Designing a minibinder for a head-tail connector protein

The target is a head-tail connector protein from Liquorilactobacillus mali.

Target sequence: MAEETSETTIVDLNALKNSLRIDSATDDALLSQYIIAAQKSIQTAVGSDIDDFYTQDSVLPLYNVATLAIASSLYQHRSALSDTQTYAVDLTSNSIIGQLRGIYDSQVEVKDEESDADG

Starting binder sequence: SSWIQRVFDYILRELIAFMKKFGFPELQKQLEEAQEALQRGDYDEVAERVVEAIREALPEIARQQ

Backbone model:
Amino acid sequence: MAEETSETTIVDLNALKNSLRIDSATDDALLSQYIIAAQKSIQTAVGSDIDDFYTQDSVLPLYNVATLAIASSLYQHRSALSDTQTYAVDLTSNSIIGQLRGIYDSQVEVKDEESDADG
Amino acid sequence: SSWIQRVFDYILRELIAFMKKFGFPELQKQLEEAQEALQRGDYDEVAERVVEAIREALPEIARQQ
């Protein structure tokens, strides 16, 4: 079963842990939930009507980058000393979401135009 | 603060590889310049350059896929 490409499985839990300087397994389940939350947030903002959209070669790397950025930011926001500098990371992830939505919308429009123009 | 550095390092490395894979050498160069901004800790500049690079790649990516 090749479900890894269509599931909510993270780009790399180890990459997230390295980004956050986490060296224990204590929070692995929590970090995995942040990854899932990030993935759901992206899919809600971008779209979920194209079944294989997030596994496309032009989409998956952007999706993985946004997932890691959002999950990292979610983890840092739980701290009472949360750095306002998460804003730059959040701005980046939000922009990637917007670009993914642009790609998503263009795939919808291409299909419509292909039907109209080509016949 | 150092977590931001590591996150953006990951983001830039992945996006540079992405631009290289899809043949966007000018955008790749912009992202490599963003790595210099990252070394200075100018995360707003990094974010801005990433945003611009992805937006410029969007029409070509949609066409290639």

All structures and changes in binding described here come from prediction, and none has been measured.

1. What happens when the binder takes W3Y/V51I, one mutation in its first helix and one in its third? The mutant scores above the starting design and becomes the baseline. The starting design has no reliable placement on the target, but now Y3 lies against the target's S72, Q76, T84 and T86, while I51 meets its L91, T92 and S95. Tyrosine is slimmer than tryptophan and has a hydroxyl, which plausibly suits those polar neighbors, and isoleucine offers one more carbon than valine for nonpolar contact. The mutations arrive together, so neither can claim the gain alone.

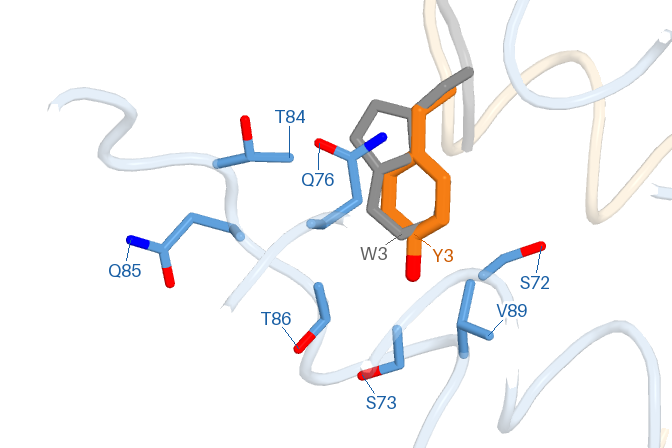
W3Y beside the target's S72, Q76, T84 and T86, with the old side chain in gray, the new one in orange and target residues in blue. Dashes in these pictures mark polar contacts in a single prediction; only those that persist from model to model count as bonds in the text.

2. How does the first helix respond to the charge reversal R6E? The mutation is predicted to be very harmful. In the baseline, the binder's R6 rests against the target's S19 and R21, which puts two positive charges close together. Glutamate would seem to turn that repulsion into attraction, yet the mutant has no dependable binding position. Perhaps the reach and shape of arginine matter more than the charge, though the contacts do not settle this.

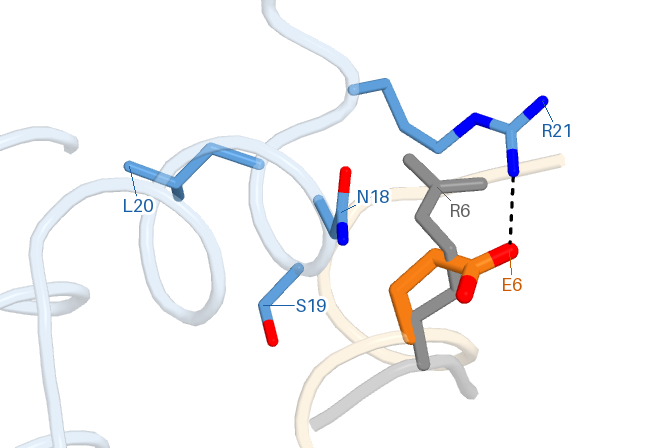
R6E with the target's S19, L20 and R21.

3. What comes of Y43A/I51Y, which removes one tyrosine from the third helix and adds another? This mutant falls far below the baseline in silico. The binder's Y43 only grazes the target's A88, whereas I51 sits against L91, T92 and S95, and with both replaced the model cannot place the binder with confidence. A tyrosine ring may be too bulky for the space isoleucine fills. Losing Y43 could also unsettle the binder's own fold, so the cause stays open.

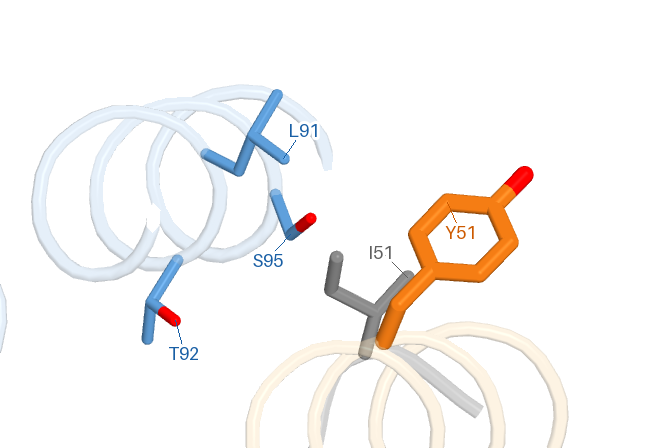
I51Y with the target's L91, T92 and S95.

4. Can serine stand in for lysine in the first helix, as in K21S? The swap is predicted to weaken binding greatly. The binder's K21 lies along D57, in a target loop, and forms a salt bridge with it. Serine is uncharged and much shorter, and the mutant finds no convincing position on the target. The likely lesson is that this acidic spot needs a positive partner with enough length to reach it.

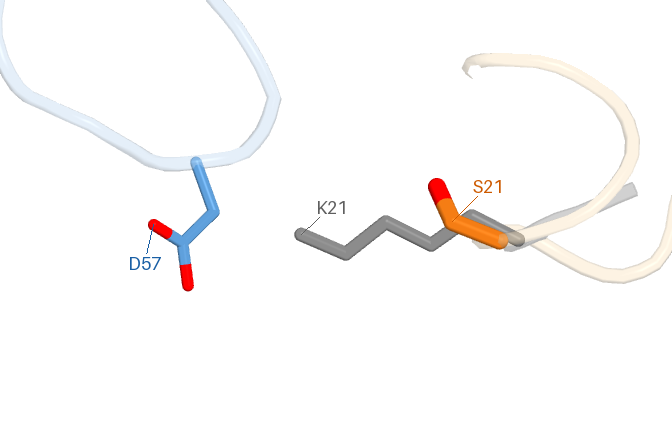
K21S with the target's D57.

5. Where does V7L/R55S, with a mutation in each of the first and third helices, leave the design? It scores below the baseline. The binder's V7 nestles among the target's L68, A69 and V89, while R55 just brushes Q99, and after the change the arrangement of the complex is uncertain. Leucine is hydrophobic like valine but longer, so it may crowd a snug site. Serine also removes a charge and tends to make a helix less stable, and either mutation could be responsible.

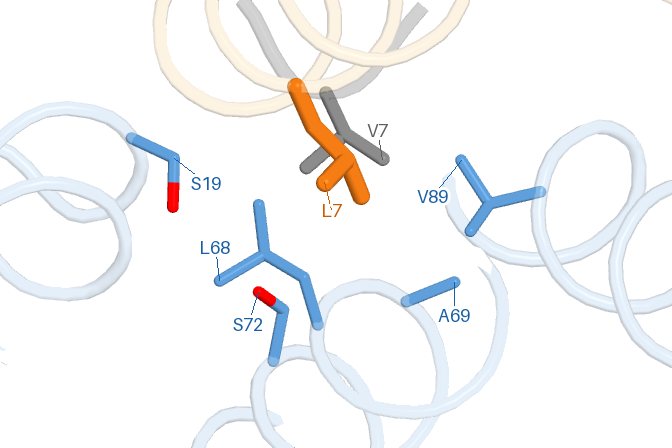
V7L with the target's L68, A69 and V89.

6. What if an aromatic ring in the first helix gives way to a positive charge, through F22R? The mutant underperforms badly in silico. The binder's F22 leans on the target's D57 and S58, so arginine might be expected to pair with the aspartate. Instead, no trustworthy complex emerges. D57 already has a partner in the binder's K21, and the flat, nonpolar ring may supply a fit that a flexible, charged chain cannot.

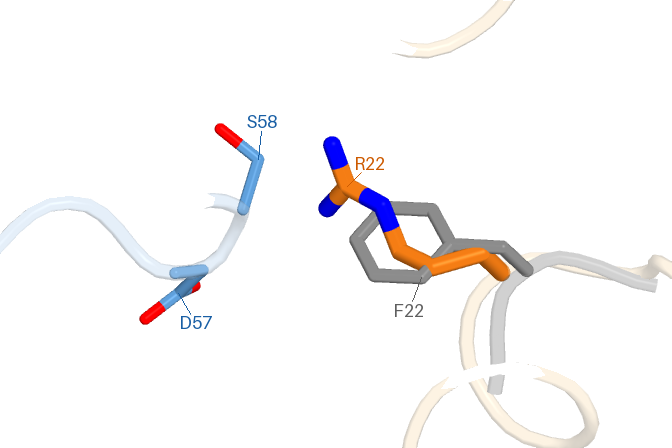
F22R with the target's D57 and S58.

7. How does V7Q fare, with a polar side chain in the first helix? It scores far below the baseline. The binder's V7 is surrounded by the target's L68, A69 and V89, all nonpolar, and glutamine there leaves the binder without a well-defined placement. Burying an amide among side chains that cannot hydrogen bond to it is probably costly. Together with the earlier leucine mutant, this suggests a site that prefers something both small and hydrophobic, although only glutamine is tested alone.

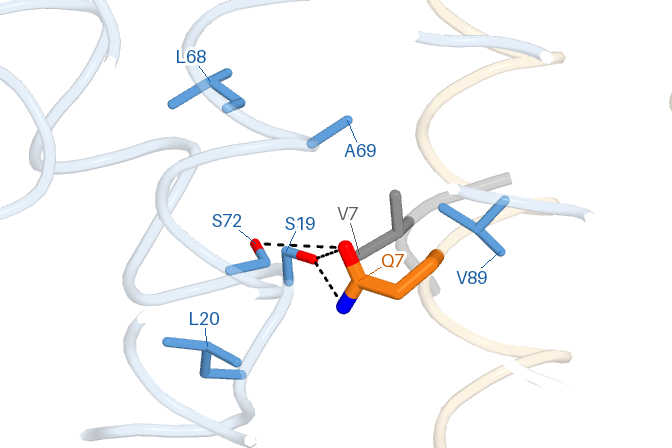
V7Q with the target's L68, A69 and V89.

8. What is the effect of replacing two aromatic residues of the first helix, in Y10Q/F18L? The pair is predicted to be severely harmful. The binder's Y10 covers the target's A15, V65 and L68, and F18 settles against S58, P61 and L62. Without them, the model no longer commits to a binding position. Both patches are largely nonpolar and would seem to suit broad rings, since glutamine is polar and leucine covers less area. How the loss divides between the two is unknown.

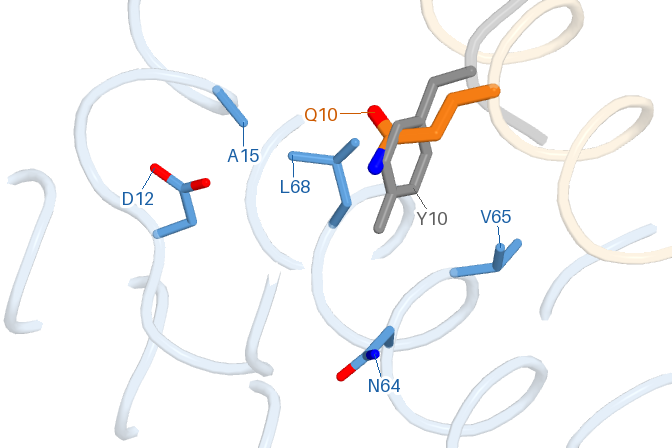
Y10Q with the target's A15, V65 and L68.

9. And what about F8Q/R55A, which alters the first and third helices together? Predicted binding is much weaker than the baseline's. The binder's F8 presses against the target's A88, V89 and T92, whereas R55 makes only glancing contact with Q99, and the mutant cannot be docked reliably. Trading a hydrophobic ring for an amide on that mostly nonpolar surface is the more obvious suspect, but this mutant does not separate it from the loss of arginine.

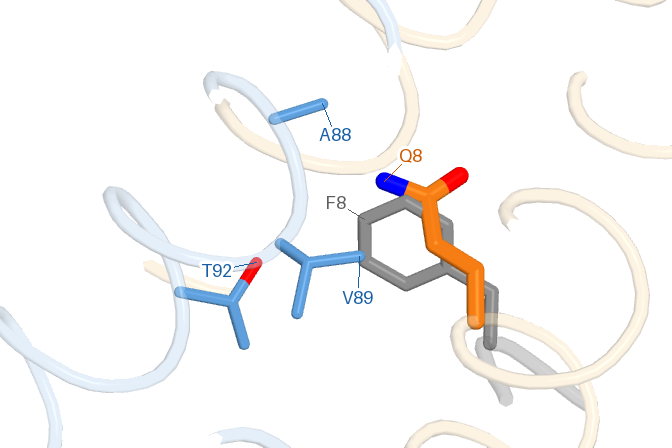
F8Q with the target's A88, V89 and T92.

10. What does a shorter side chain in the third helix, L58V, do? The mutant scores far above the baseline and takes its place. The binder's L58 touches the target's L62, Q99 and I103, and valine keeps Q99 and I103 while letting go of L62. Elsewhere, the binder's I11 gains contact with the target's T92, and its I54 with S95. The smaller residue may let the helices settle more closely, so that a contact given up in one place is repaid in others.

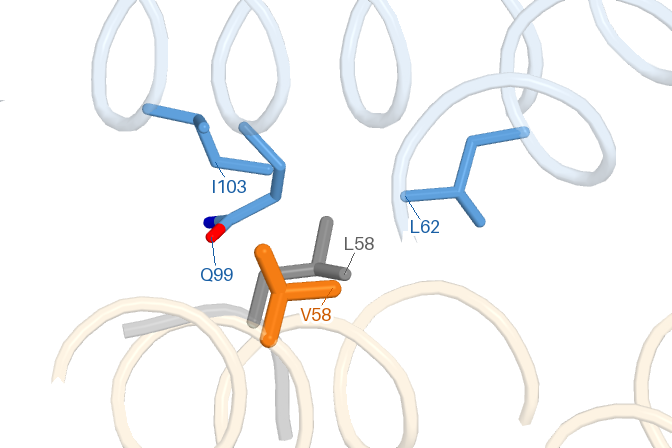
L58V with the target's L62, Q99 and I103.

11. Is a hydroxyl without the ring enough near the start of the first helix, as in Y3S? The mutation is predicted to be highly harmful. The binder's Y3 spans the target's S72, Q76, T84 and T86, while serine only skims S19, L20 and Q76. The binder's I4 picks up a contact with the target's Q85, which evidently does not compensate. Tyrosine's contribution probably depends on a ring that can bridge from the target's helix to the nearby loop.

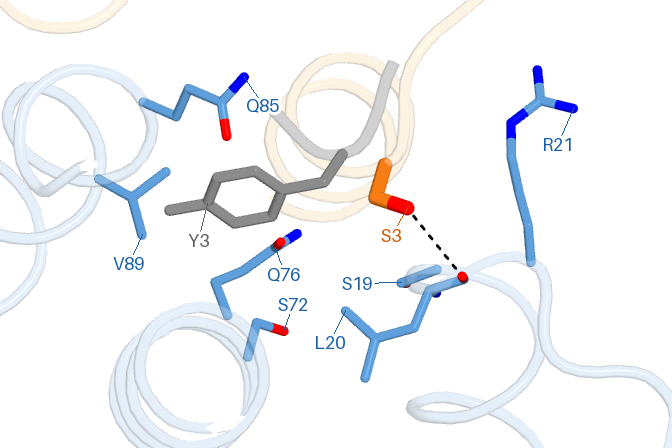
Y3S with the target's S19, L20, S72 and Q76.

12. What follows from A17P/I54V, a proline in the first helix and a smaller residue in the third? The mutant outperforms the baseline in silico, and both mutations are carried forward. Neither alanine nor proline at binder position 17 keeps a stable contact with the target. At position 54, isoleucine touches the target's S95, I96 and Q99, while valine touches L62 and Q99. The binder's L15 also gains the target's V65, and its I11 loses T92. This looks like a small reseating of the helices, which could come from the shorter valine, a bend at the proline, or both. Proline usually disrupts a helix, so it is no general recipe.

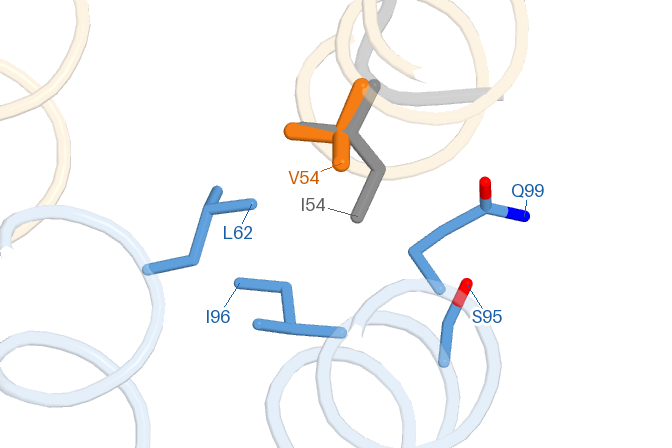
I54V with the target's L62, S95, I96 and Q99.

13. How does an acidic residue do in the first helix, with F8D? It underperforms the baseline by a wide margin in silico. The binder's F8 lies over the target's A88, V89 and T92, and with aspartate the binding position becomes unclear. None of those residues can balance a negative charge, and the ring's hydrophobic surface is gone too. This single mutation supports the earlier suspicion about glutamine, suggesting that position 8 needs nonpolar bulk.

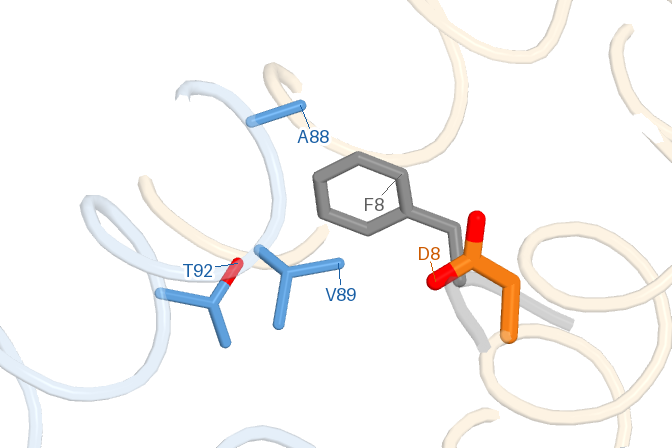
F8D with the target's A88, V89 and T92.

14. Does a longer polar side chain serve near the start of the first helix, in Y3Q? The mutant is predicted to bind far more weakly. In the current baseline, the binder's Y3 contacts the target's S72, S73, Q76 and T86. Glutamine keeps only Q76, though it forms a hydrogen bond there, and the binder's I4 again reaches the target's Q85. As with serine, polarity seems a poor substitute for the ring's broad coverage, even with a new hydrogen bond.

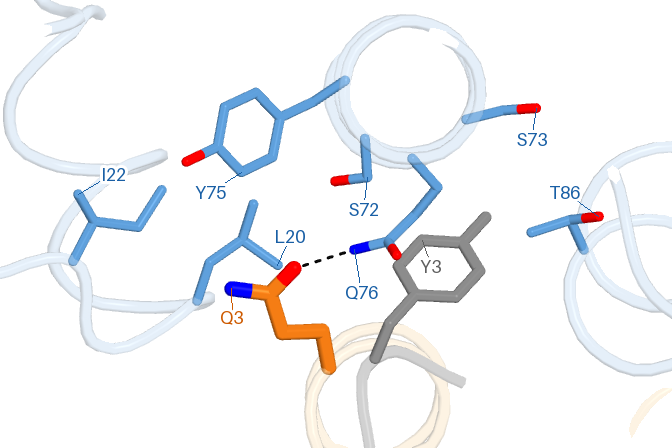
Y3Q with the target's S72, S73, Q76 and T86.

15. What about a long, flexible residue in the third helix, V58M? It scores below the baseline. The binder's V58 touches the target's Q99 and I103, and methionine keeps both while also reaching L62. Meanwhile, the binder's F18 loses its own contact with L62. Leucine and methionine both extend to that target residue and both trail valine, which suggests that extra length here interferes with the fit elsewhere.

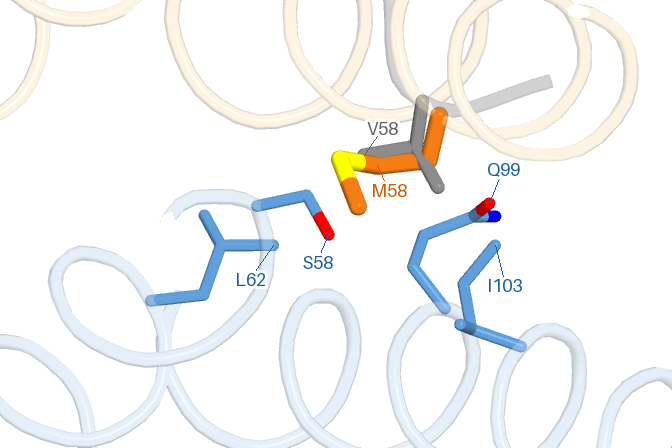
V58M with the target's L62, Q99 and I103.

16. Can methionine take over from tyrosine in the first helix, as in Y10M? The mutation is predicted to be harmful, so the baseline stays. The binder's Y10 rests on the target's S19, V65 and L68. Methionine holds S19 and L68 but misses V65, and the binder's V7 slips away from L68. A hydrophobic chain seems to replace the ring only in part, which is consistent with the poor showing of the earlier mutant with glutamine here.

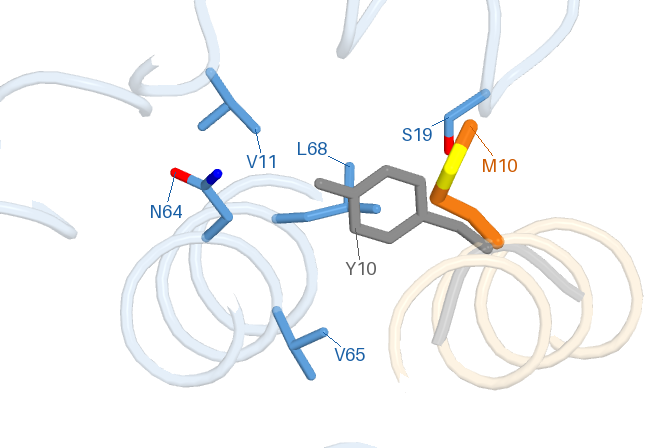
Y10M with the target's S19, V65 and L68.

The best design overall is mutant 12, which carries W3Y/A17P/V51I/I54V/L58V. It scores far above the starting design, and its interface is predicted with confidence.

Final binder sequence: SSYIQRVFDYILRELIPFMKKFGFPELQKQLEEAQEALQRGDYDEVAERVIEAVREAVPEIARQQ

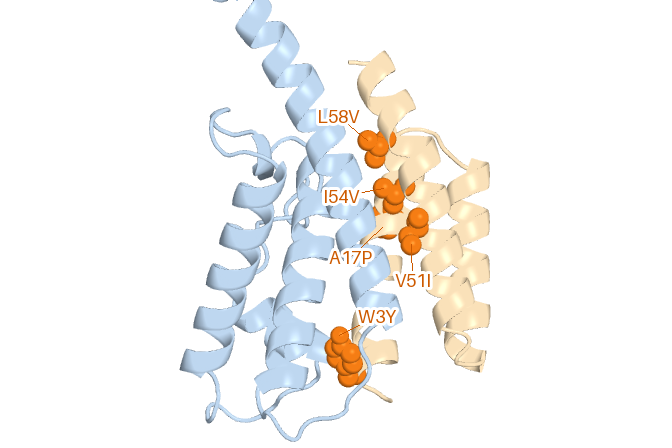
The whole final complex, with the target in pale blue, the binder in pale orange and the side chains that differ from the start as orange spheres.

What, then, does this target want from a binder? The predictions favor a first helix that lays rings and hydrophobic side chains along its surface. The binder's Y3 covers the target's S72, S73, Q76 and T86, compact V7 fits among L68, A69 and V89, and F8 covers A88, V89 and T92. Further along, the binder's Y10 meets the target's S19, V65 and L68, while I11, E14 and L15 gather around V65. The binder's F18 lies against the target's S58, P61 and L62, and F22 against D57 and S58. Two positive residues are favored as well: the binder's K21 for its salt bridge to the target's D57, and R6, which hydrogen bonds to the backbone of the target's L20 despite the nearby R21.

On the third helix, the predictions favor modest aliphatic side chains. The binder's A47, V50 and I51 line the target's surface from A88 to S95, V54 meets L62 and Q99, and V58 meets Q99 and I103. The evidence is clearest at position 58, since 51 and 54 change only alongside other mutations. The predictions argue against polar or charged residues at binder positions 7 and 8, giving up the rings at 3, 10 or 22, removing the lysine at 21, reversing the charge at 6, and lengthening the side chain at 58.